Designing a minibinder against the PINIT domain of PIAS4

The target was the PINIT domain of the mouse E3 SUMO-protein ligase PIAS4.

Target sequence: LGRLPTKTLKPEVRLVKLPFFNMLDELLKPTELVPQSAEKLQESPCIFALTPRQVEMIRNSRELQPGVKAVQVVLRICYSDTSCPQEDQYPPNIAVKVNHSYCSVPGYYPSNKPGVEPKRPCRPINLTHLMYLSSATNRITVTWGNYGKSYSVALYLVRQL

Starting binder sequence: GSYEEIYEEAKRKMLKIYEQGGNPIQVIYQIYDREKEEGLNKEEFKKAIEEVIEEIKDKFPDEYENMKELFELLLSQ

Predicted complex (target, then binder):
Amino acid sequence: LGRLPTKTLKPEVRLVKLPFFNMLDELLKPTELVPQSAEKLQESPCIFALTPRQVEMIRNSRELQPGVKAVQVVLRICYSDTSCPQEDQYPPNIAVKVNHSYCSVPGYYPSNKPGVEPKRPCRPINLTHLMYLSSATNRITVTWGNYGKSYSVALYLVRQL
Amino acid sequence: GSYEEIYEEAKRKMLKIYEQGGNPIQVIYQIYDREKEEGLNKEEFKKAIEEVIEEIKDKFPDEYENMKELFELLLSQ
């Protein structure tokens, strides 16, 4: 059938492997947060549904602590730099809404000033407790401040060891 | 919501986040979204959130500037 170049030669954003997690599925490959307006604050929606197998993997996993399942859907955010694997890095003014509720973002405060390093390392954001664990569509909205740096987001199904 | 309702909700939620070690800016977004859906009164929202941020700034020394910046950006839309 009509064959196109299957892939550009352009390097892709890659995230460093997480210690103490097993990667189970890639739900969203690293995708650039594209500004939608000239405003500083931006919104970027992501919509997806879990498969029945993914739902069962979450439901059947053990609890690490009350309300926290070992198999998780995590959001990872990083710079859109393709030169090397990227660690998690949050944009300024980051907020994550899952369906109708804001998800707790770990205690991290990115600098909104160019060149100033964040005070604490960022971590993957566990979205699982706010998701519909069914075939229903989940909506994730990332709100972020556009101060000139480009960020990418990705979603993974992981098992925390 | 009224100034008093917003103030008390914001303070309660941010203090709970302090106990848990989370990032308090989500509270500002959450209240803003609800108030926008119900008909935002910018003056009451501004008065309430500004007072809470200033009252609790010592509990969130690393977050204070980000909360103030976010707040100003939300109101300037």
């Amino acid at each position: 059938l009509g064959r196109l170049p299957t892939k550009t030669l352009k390097p892709e954003v890659r995230l460093v492997k997480l210690p103490f997690f097993n990667m189970l599925d890639e739900l969203l490959k690293p995708t650039e947060l594209v500004p939608q307006s000239a405003e500083k604050l931006q919104e970027s929606p992501c919509i997806f549904a879990l498969t029945p197998r993914q739902v069962e993997m979450i439901r059947n996993s053990r609890e690490l602590q009350p309300g926290v399942k070992a198999v998780q859907v995590v959001l990872r955010i990083c710079y859109s730099d393709t030169s090397c694997p990227q660690e998690d890095q949050y944009p300024p003014n980051i907020a994550v809404k899952v369906n109708h509720s804001y998800c707790s973002v770990p205690g991290y405060y990115p600098s909104n000033k160019p060149g100033v390093e964040p005070k604490r390392p960022c971590r993957p954001i566990n979205l699982t407790h706010l998701m519909y664990l069914s075939s229903a569509t989940n909506r994730i909205t990332v709100t972020w401040g556009n101060y000139g740096k480009s960020y990418s987001v990705a979603l993974y199904l992981v098992r925390q060891l | 919501g009224s100034y008093e309702e917003i103030y008390e909700e914001a303070k309660r939620k941010m203090l709970k986040i302090y106990e848990q070690g989370g990032n308090p800016i989500q509270v500002i977004y959450q209240i803003y979204d609800r108030e926008k859906e119900e008909g935002l009164n910018k003056e009451e929202f501004k008065k309430a959130i500004e007072e809470v941020i200033e009252e609790i700034k010592d509990k969130f020394p690393d977050e204070y500037e980000n909360m103030k910046e976010l707040f100003e950006l939300l109101l300037s839309q």

All structures and binding effects here were computed rather than measured, so they may be mistaken.

1. Q26W changed a glutamine on binder helix 2 that only grazed target residues Y102 through V105. So here's the deal with this mutant: it was predicted to bind about the same, and the starting design remained the running best. The tryptophan rested against target Y102, but binder D33 lost its salt bridge to target K97, so gains and losses may have cancelled.

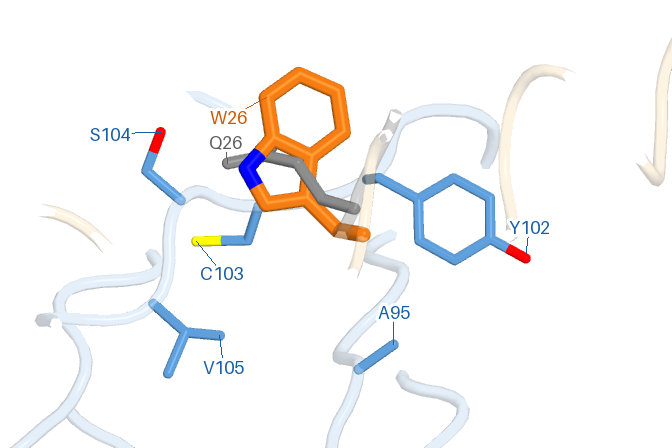
Q26W near target Y102 through V105, with the old side chain gray, the new one orange and target residues blue. In every panel, a dashed line is a polar contact in that particular model; the text follows the consensus of the predictions, so the two can differ.

2. N66E replaced a helix 4 asparagine that hardly reached target N93. Next to the running best, the mutant was predicted to bind better, and it was kept. The glutamate hydrogen-bonded to the N93 backbone and formed a salt bridge with target R120, so extra reach and negative charge probably both helped.

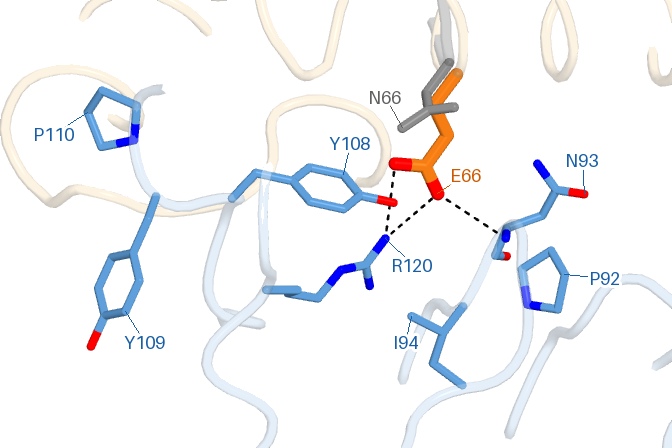
N66E with target N93, Y108 and R120.

3. L73E swapped out a helix 4 leucine that lay against target K40 and L41. Under this mutation, the modelled interface became weaker, so leucine stayed. Glutamate touched the same residues, but a charged group is likely a poor partner for hydrophobic L41, even with a lysine nearby.

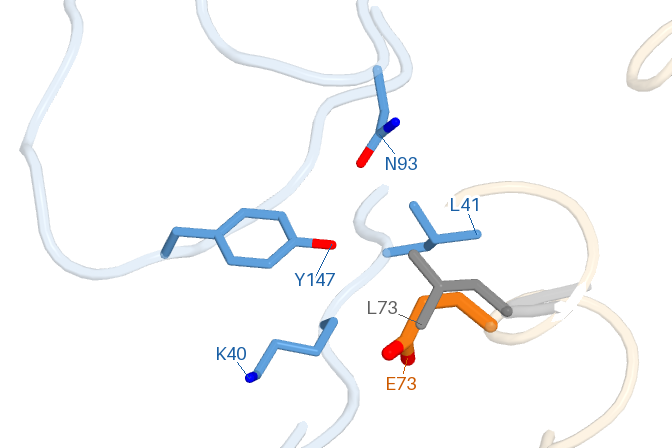
L73E beside target K40 and L41.

4. N23Q lengthened a binder loop residue whose backbone hydrogen-bonded to that of target V105. The predicted binding verdict: steady, and the mutation was not kept. Glutamine touched V105 and bonded to target R120 and the I94 backbone. That may merely have repaid the loss of the backbone bonds to target V105 and G107 and of binder E66's salt bridge.

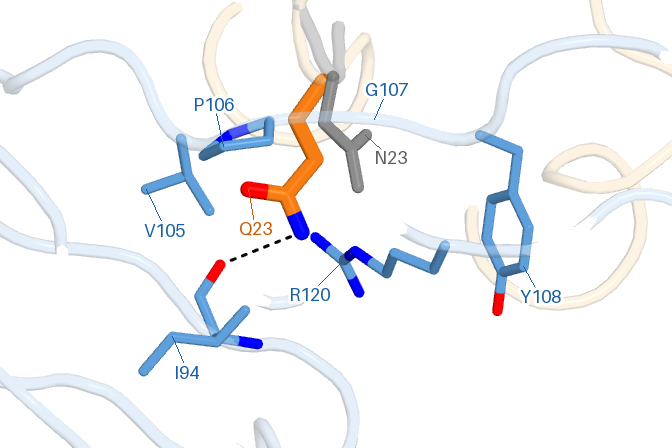
N23Q with target I94, V105, G107 and R120.

5. Y29F removed the hydroxyl from a helix 2 tyrosine that hydrogen-bonded to the target N93 backbone and sat against target A95, Y102 and T143. Here's the deal: predicted binding was far worse, and the mutant was dropped. The ring kept its packing but lost the hydrogen bond, which suggests that this polar anchor mattered a great deal.

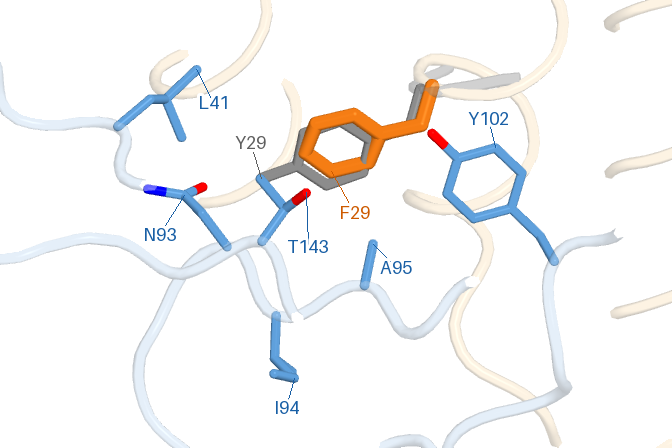
Y29F among target N93, A95, Y102 and T143.

6. D62N and E63V came together. Binder loop residue D62 had touched target Y108 and P118, while E63 on helix 4 had leaned on Y108 and bonded to its backbone. Compared with the running best, the pair was expected to bind worse and was discarded. Both positions kept their packing, but valine could not make the hydrogen bond. That loss or the removal of negative charge could be responsible, and neither mutation can be singled out.

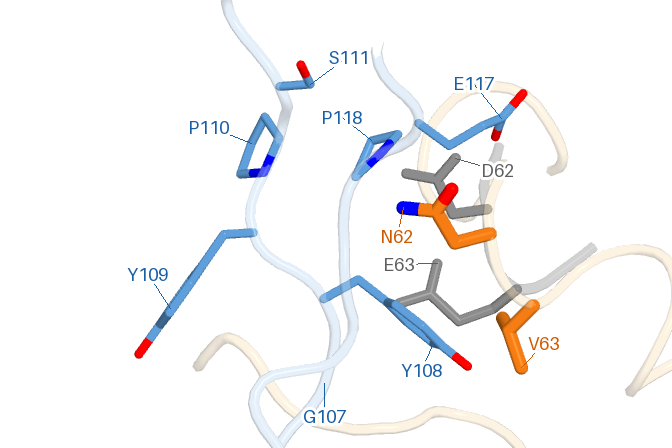
D62N and E63V near target Y108 and P118.

7. Y29W enlarged the binder ring that bonded to the target N93 backbone and contacted A95, Y102 and T143. With tryptophan there, the computed interface became weaker, so tyrosine stayed. The indole kept a bond to N93 and also reached target L41, but binder E66 lost its salt bridge to target R120. The bulkier ring may have disturbed its neighbors, while the retained bond may explain why it fared less badly than phenylalanine.

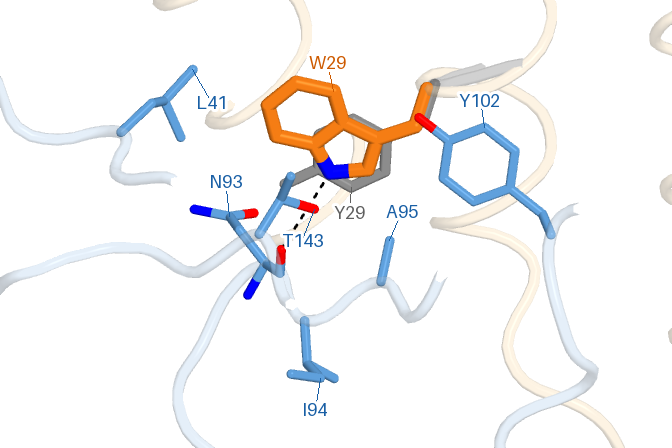
Y29W among target L41, N93, A95, Y102 and T143.

8. Q30L replaced a helix 2 glutamine resting on target Y102. The verdict on predicted binding: worsened, so it was left behind. Leucine also rested on Y102, and the contacts did not explain the drop, though this position may prefer a polar side chain.

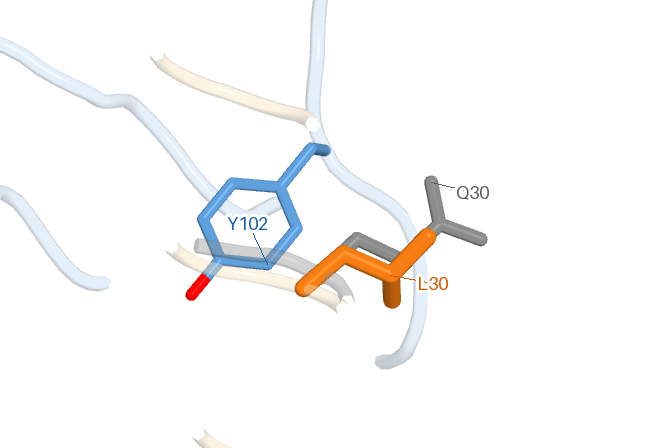
Q30L beside target Y102.

9. E66Q and L73D were combined on helix 4, where E66 had engaged target N93 and R120, and L73 had covered target K40 and L41. The deal with this pair was far worse predicted binding, and neither was kept. Q66 hydrogen-bonded to R120 but lost the salt bridge and the N93 backbone bond. D73 still touched L41, paired with K40 and bonded to target Y147, while binder E63 let go of target Y108. The new polar contacts apparently fell short of the losses, though the blame cannot be divided between the mutations.

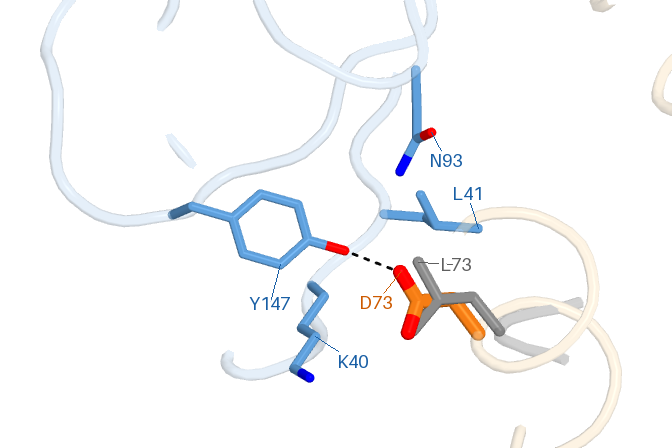
L73D with target K40, L41 and Y147.

10. D62Y replaced the loop aspartate lying against target Y108 and P118. Set against the running best, this mutant was predicted to bind better, and it was carried forward. Tyrosine had the same partners, but its broad ring probably suited their aromatic and proline surfaces better than a small charged group did.

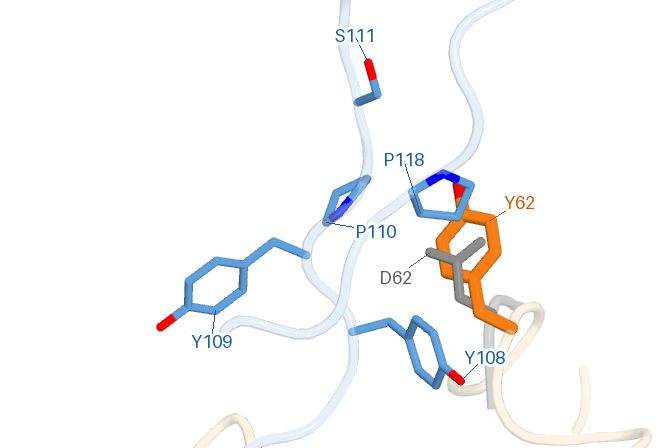
D62Y near target Y108, P110 and P118.

11. L70I moved the branch point of a helix 4 side chain that touched target L41. Under L70I, the predicted interface became stronger, giving a new running best. Isoleucine lay against target N93 instead, and binder E66 and E69 both gained hydrogen bonds to that residue. The change in shape may have settled the helix around N93.

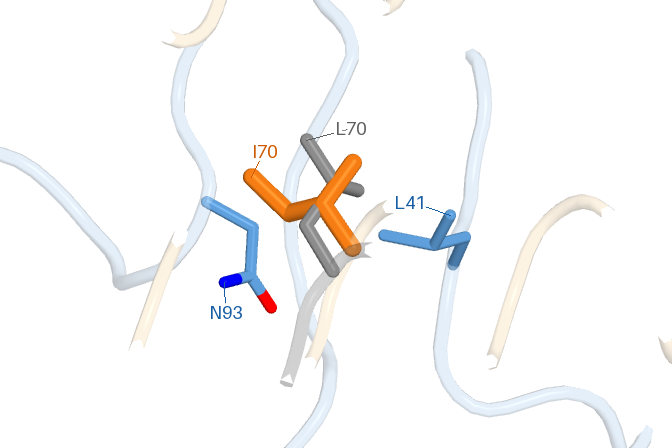
L70I with target L41 and N93.

12. E69D shortened a helix 4 glutamate that hydrogen-bonded to target N93 and Y147. The computed binding verdict: steady, so glutamate remained. Aspartate bonded to the same partners, suggesting that either length of acid could serve.

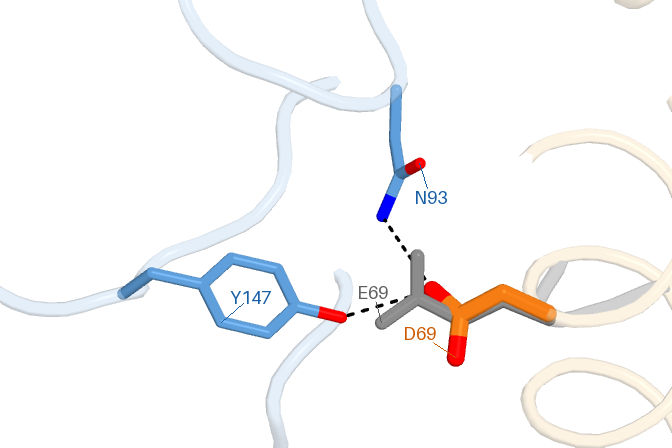
E69D with target N93 and Y147.

13. Q30E put a charge on the helix 2 residue next to target Y102. So here's how it went: expected binding was about the same, and the running best did not change. Glutamate kept the Y102 contact. Together with the leucine result, this hinted that glutamine's shape and polarity mattered more than its neutrality.

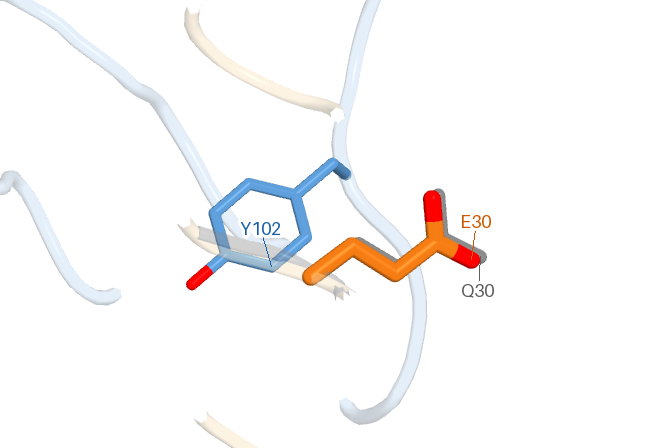
Q30E beside target Y102.

14. Q26V shortened the helix 2 glutamine, which by now sat against target Y102. Next to the running best, the mutant was modelled as binding equally well and was not adopted. Valine only brushed target C103, and some hydrogen bonds to target N93 and G107 disappeared, apparently at little net cost.

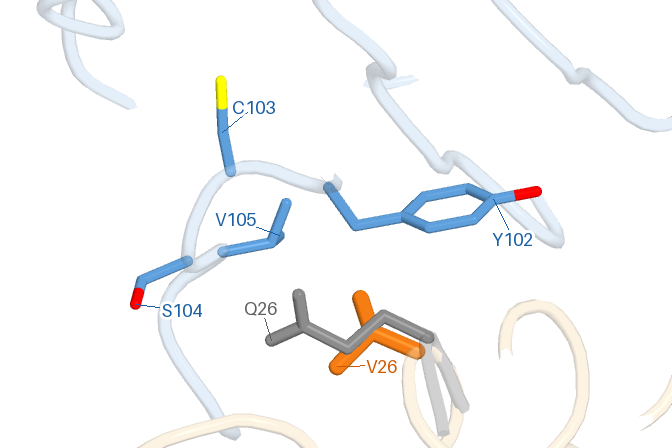
Q26V near target Y102 and C103.

15. L74F replaced a helix 4 leucine in contact with L41, on a target strand. With this mutation, the predicted interface became far weaker, and leucine was retained. Phenylalanine still touched L41, while binder G21 lost its backbone bond to target G107. The rigid ring may have been too bulky, but the contacts alone did not account for so large a drop.

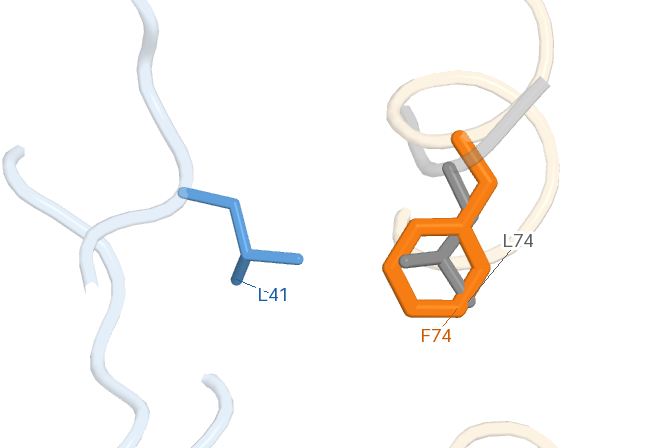
L74F beside target L41.

16. I25L and Q26V changed neighbors on helix 2 that touched target N93 and Y102, respectively. The verdict on modelled binding: steady, and the pair was not kept. Each new side chain retained its predecessor's partner, which probably explains why little changed.

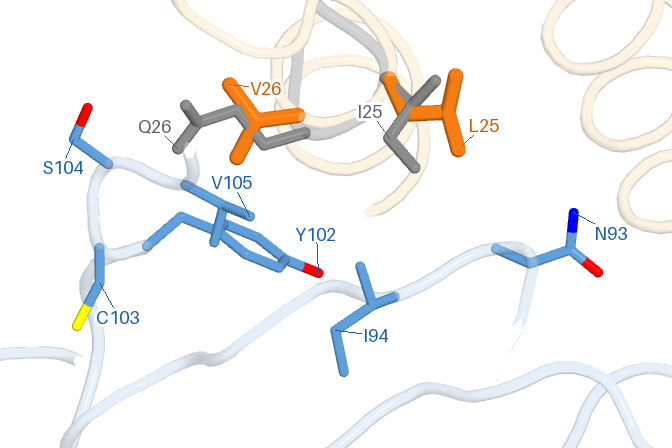
I25L and Q26V with target N93, I94 and Y102.

17. E66T replaced the helix 4 glutamate, which at this stage hydrogen-bonded to both the backbone and side chain of target N93. Here's the deal with E66T: it was predicted to bind far worse and was rejected. Threonine touched N93 without bonding to it, and binder I25 lost contact with N93 too. The side chain was probably too short to do the glutamate's job.

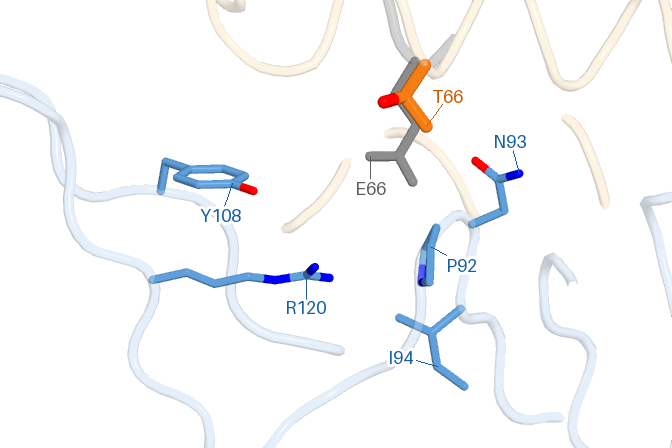
E66T with target P92, N93 and R120.

18. Q26V was paired with F71V. Binder Q26 had rested on target Y102, while F71 on helix 4 had no consistent target contact. Relative to the running best, predicted binding was slightly better, and both were carried forward. V26 touched Y102, and V71 made no lasting contact either. Since Q26V alone had been neutral, F71V may have helped indirectly, by itself or in combination, but the contacts did not show how.

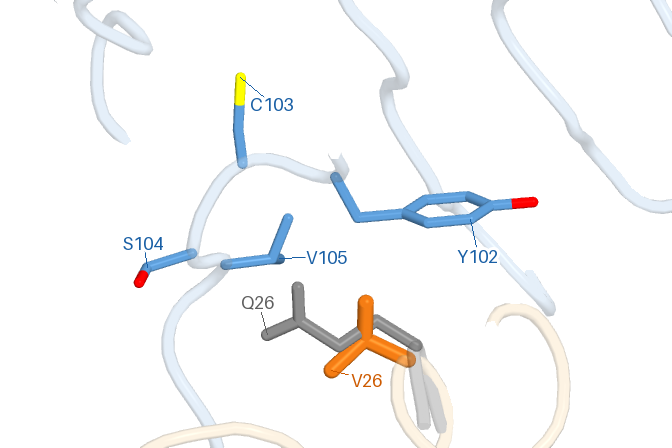
Q26V near target Y102 through V105.

19. N23T changed the loop asparagine that was bonded backbone to backbone with target V105. Under N23T, the computed interface became stronger, and the mutation was kept. Threonine preserved that bond and added packing against V105. Its compact, branched side chain probably fitted the valine without disrupting the backbone pairing as glutamine had.

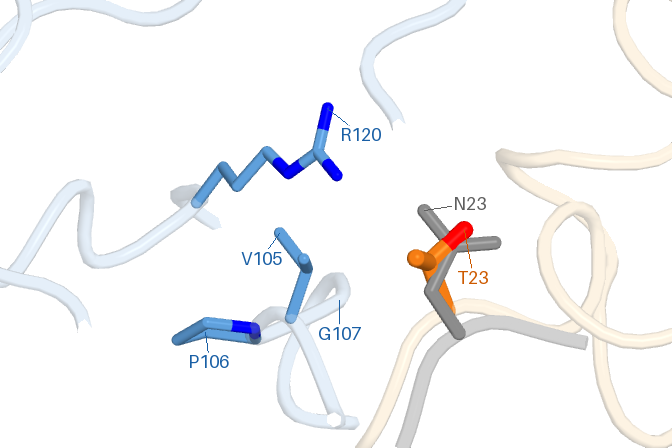
N23T with target V105, P106 and G107.

The best design overall carried N23T, Q26V, D62Y, N66E, L70I and F71V. It was predicted to bind far better than the start, with a confidently modelled interface.

Final binder sequence: GSYEEIYEEAKRKMLKIYEQGGTPIVVIYQIYDREKEEGLNKEEFKKAIEEVIEEIKDKFPYEYEEMKEIVELLLSQ

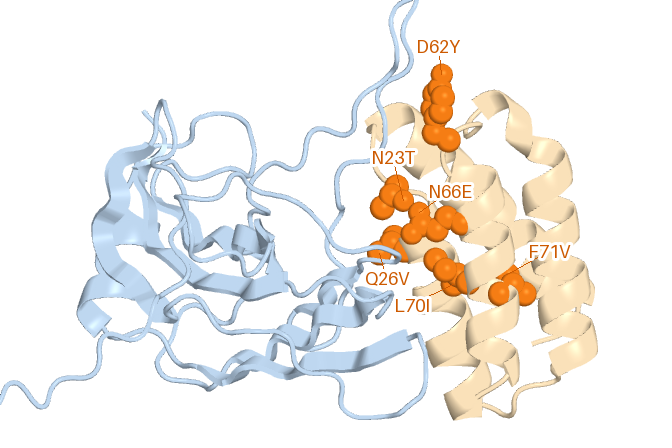
The final complex, with the target pale blue, the binder pale orange and side chains that differ from the start as orange spheres.

So what did this target want? The predictions favored a binder that surrounded target N93, with Y29 and E66 hydrogen-bonding to its backbone and I25 and I70 lying against it. Position 29 did best with tyrosine's ring and hydroxyl, position 66 with a long acid, and position 70 with isoleucine over leucine. Along the target loop from V105 to Y108, they favored backbone pairing through binder G21 and T23, with a tyrosine at 62 against target Y108 and P118. Target L41 was best met by leucines at binder 73 and 74. The best model also retained binder D33 against target K97 and Y102, and binder E63 against target Y108, though neither was tested alone.

Binder position 26 was tolerant, 69 accepted either acid, and 30 accepted glutamine or glutamate. The predictions argued against phenylalanine or tryptophan at 29, leucine at 30, short side chains at 66, an acid at 73, phenylalanine at 74, and the combination of D62N with E63V.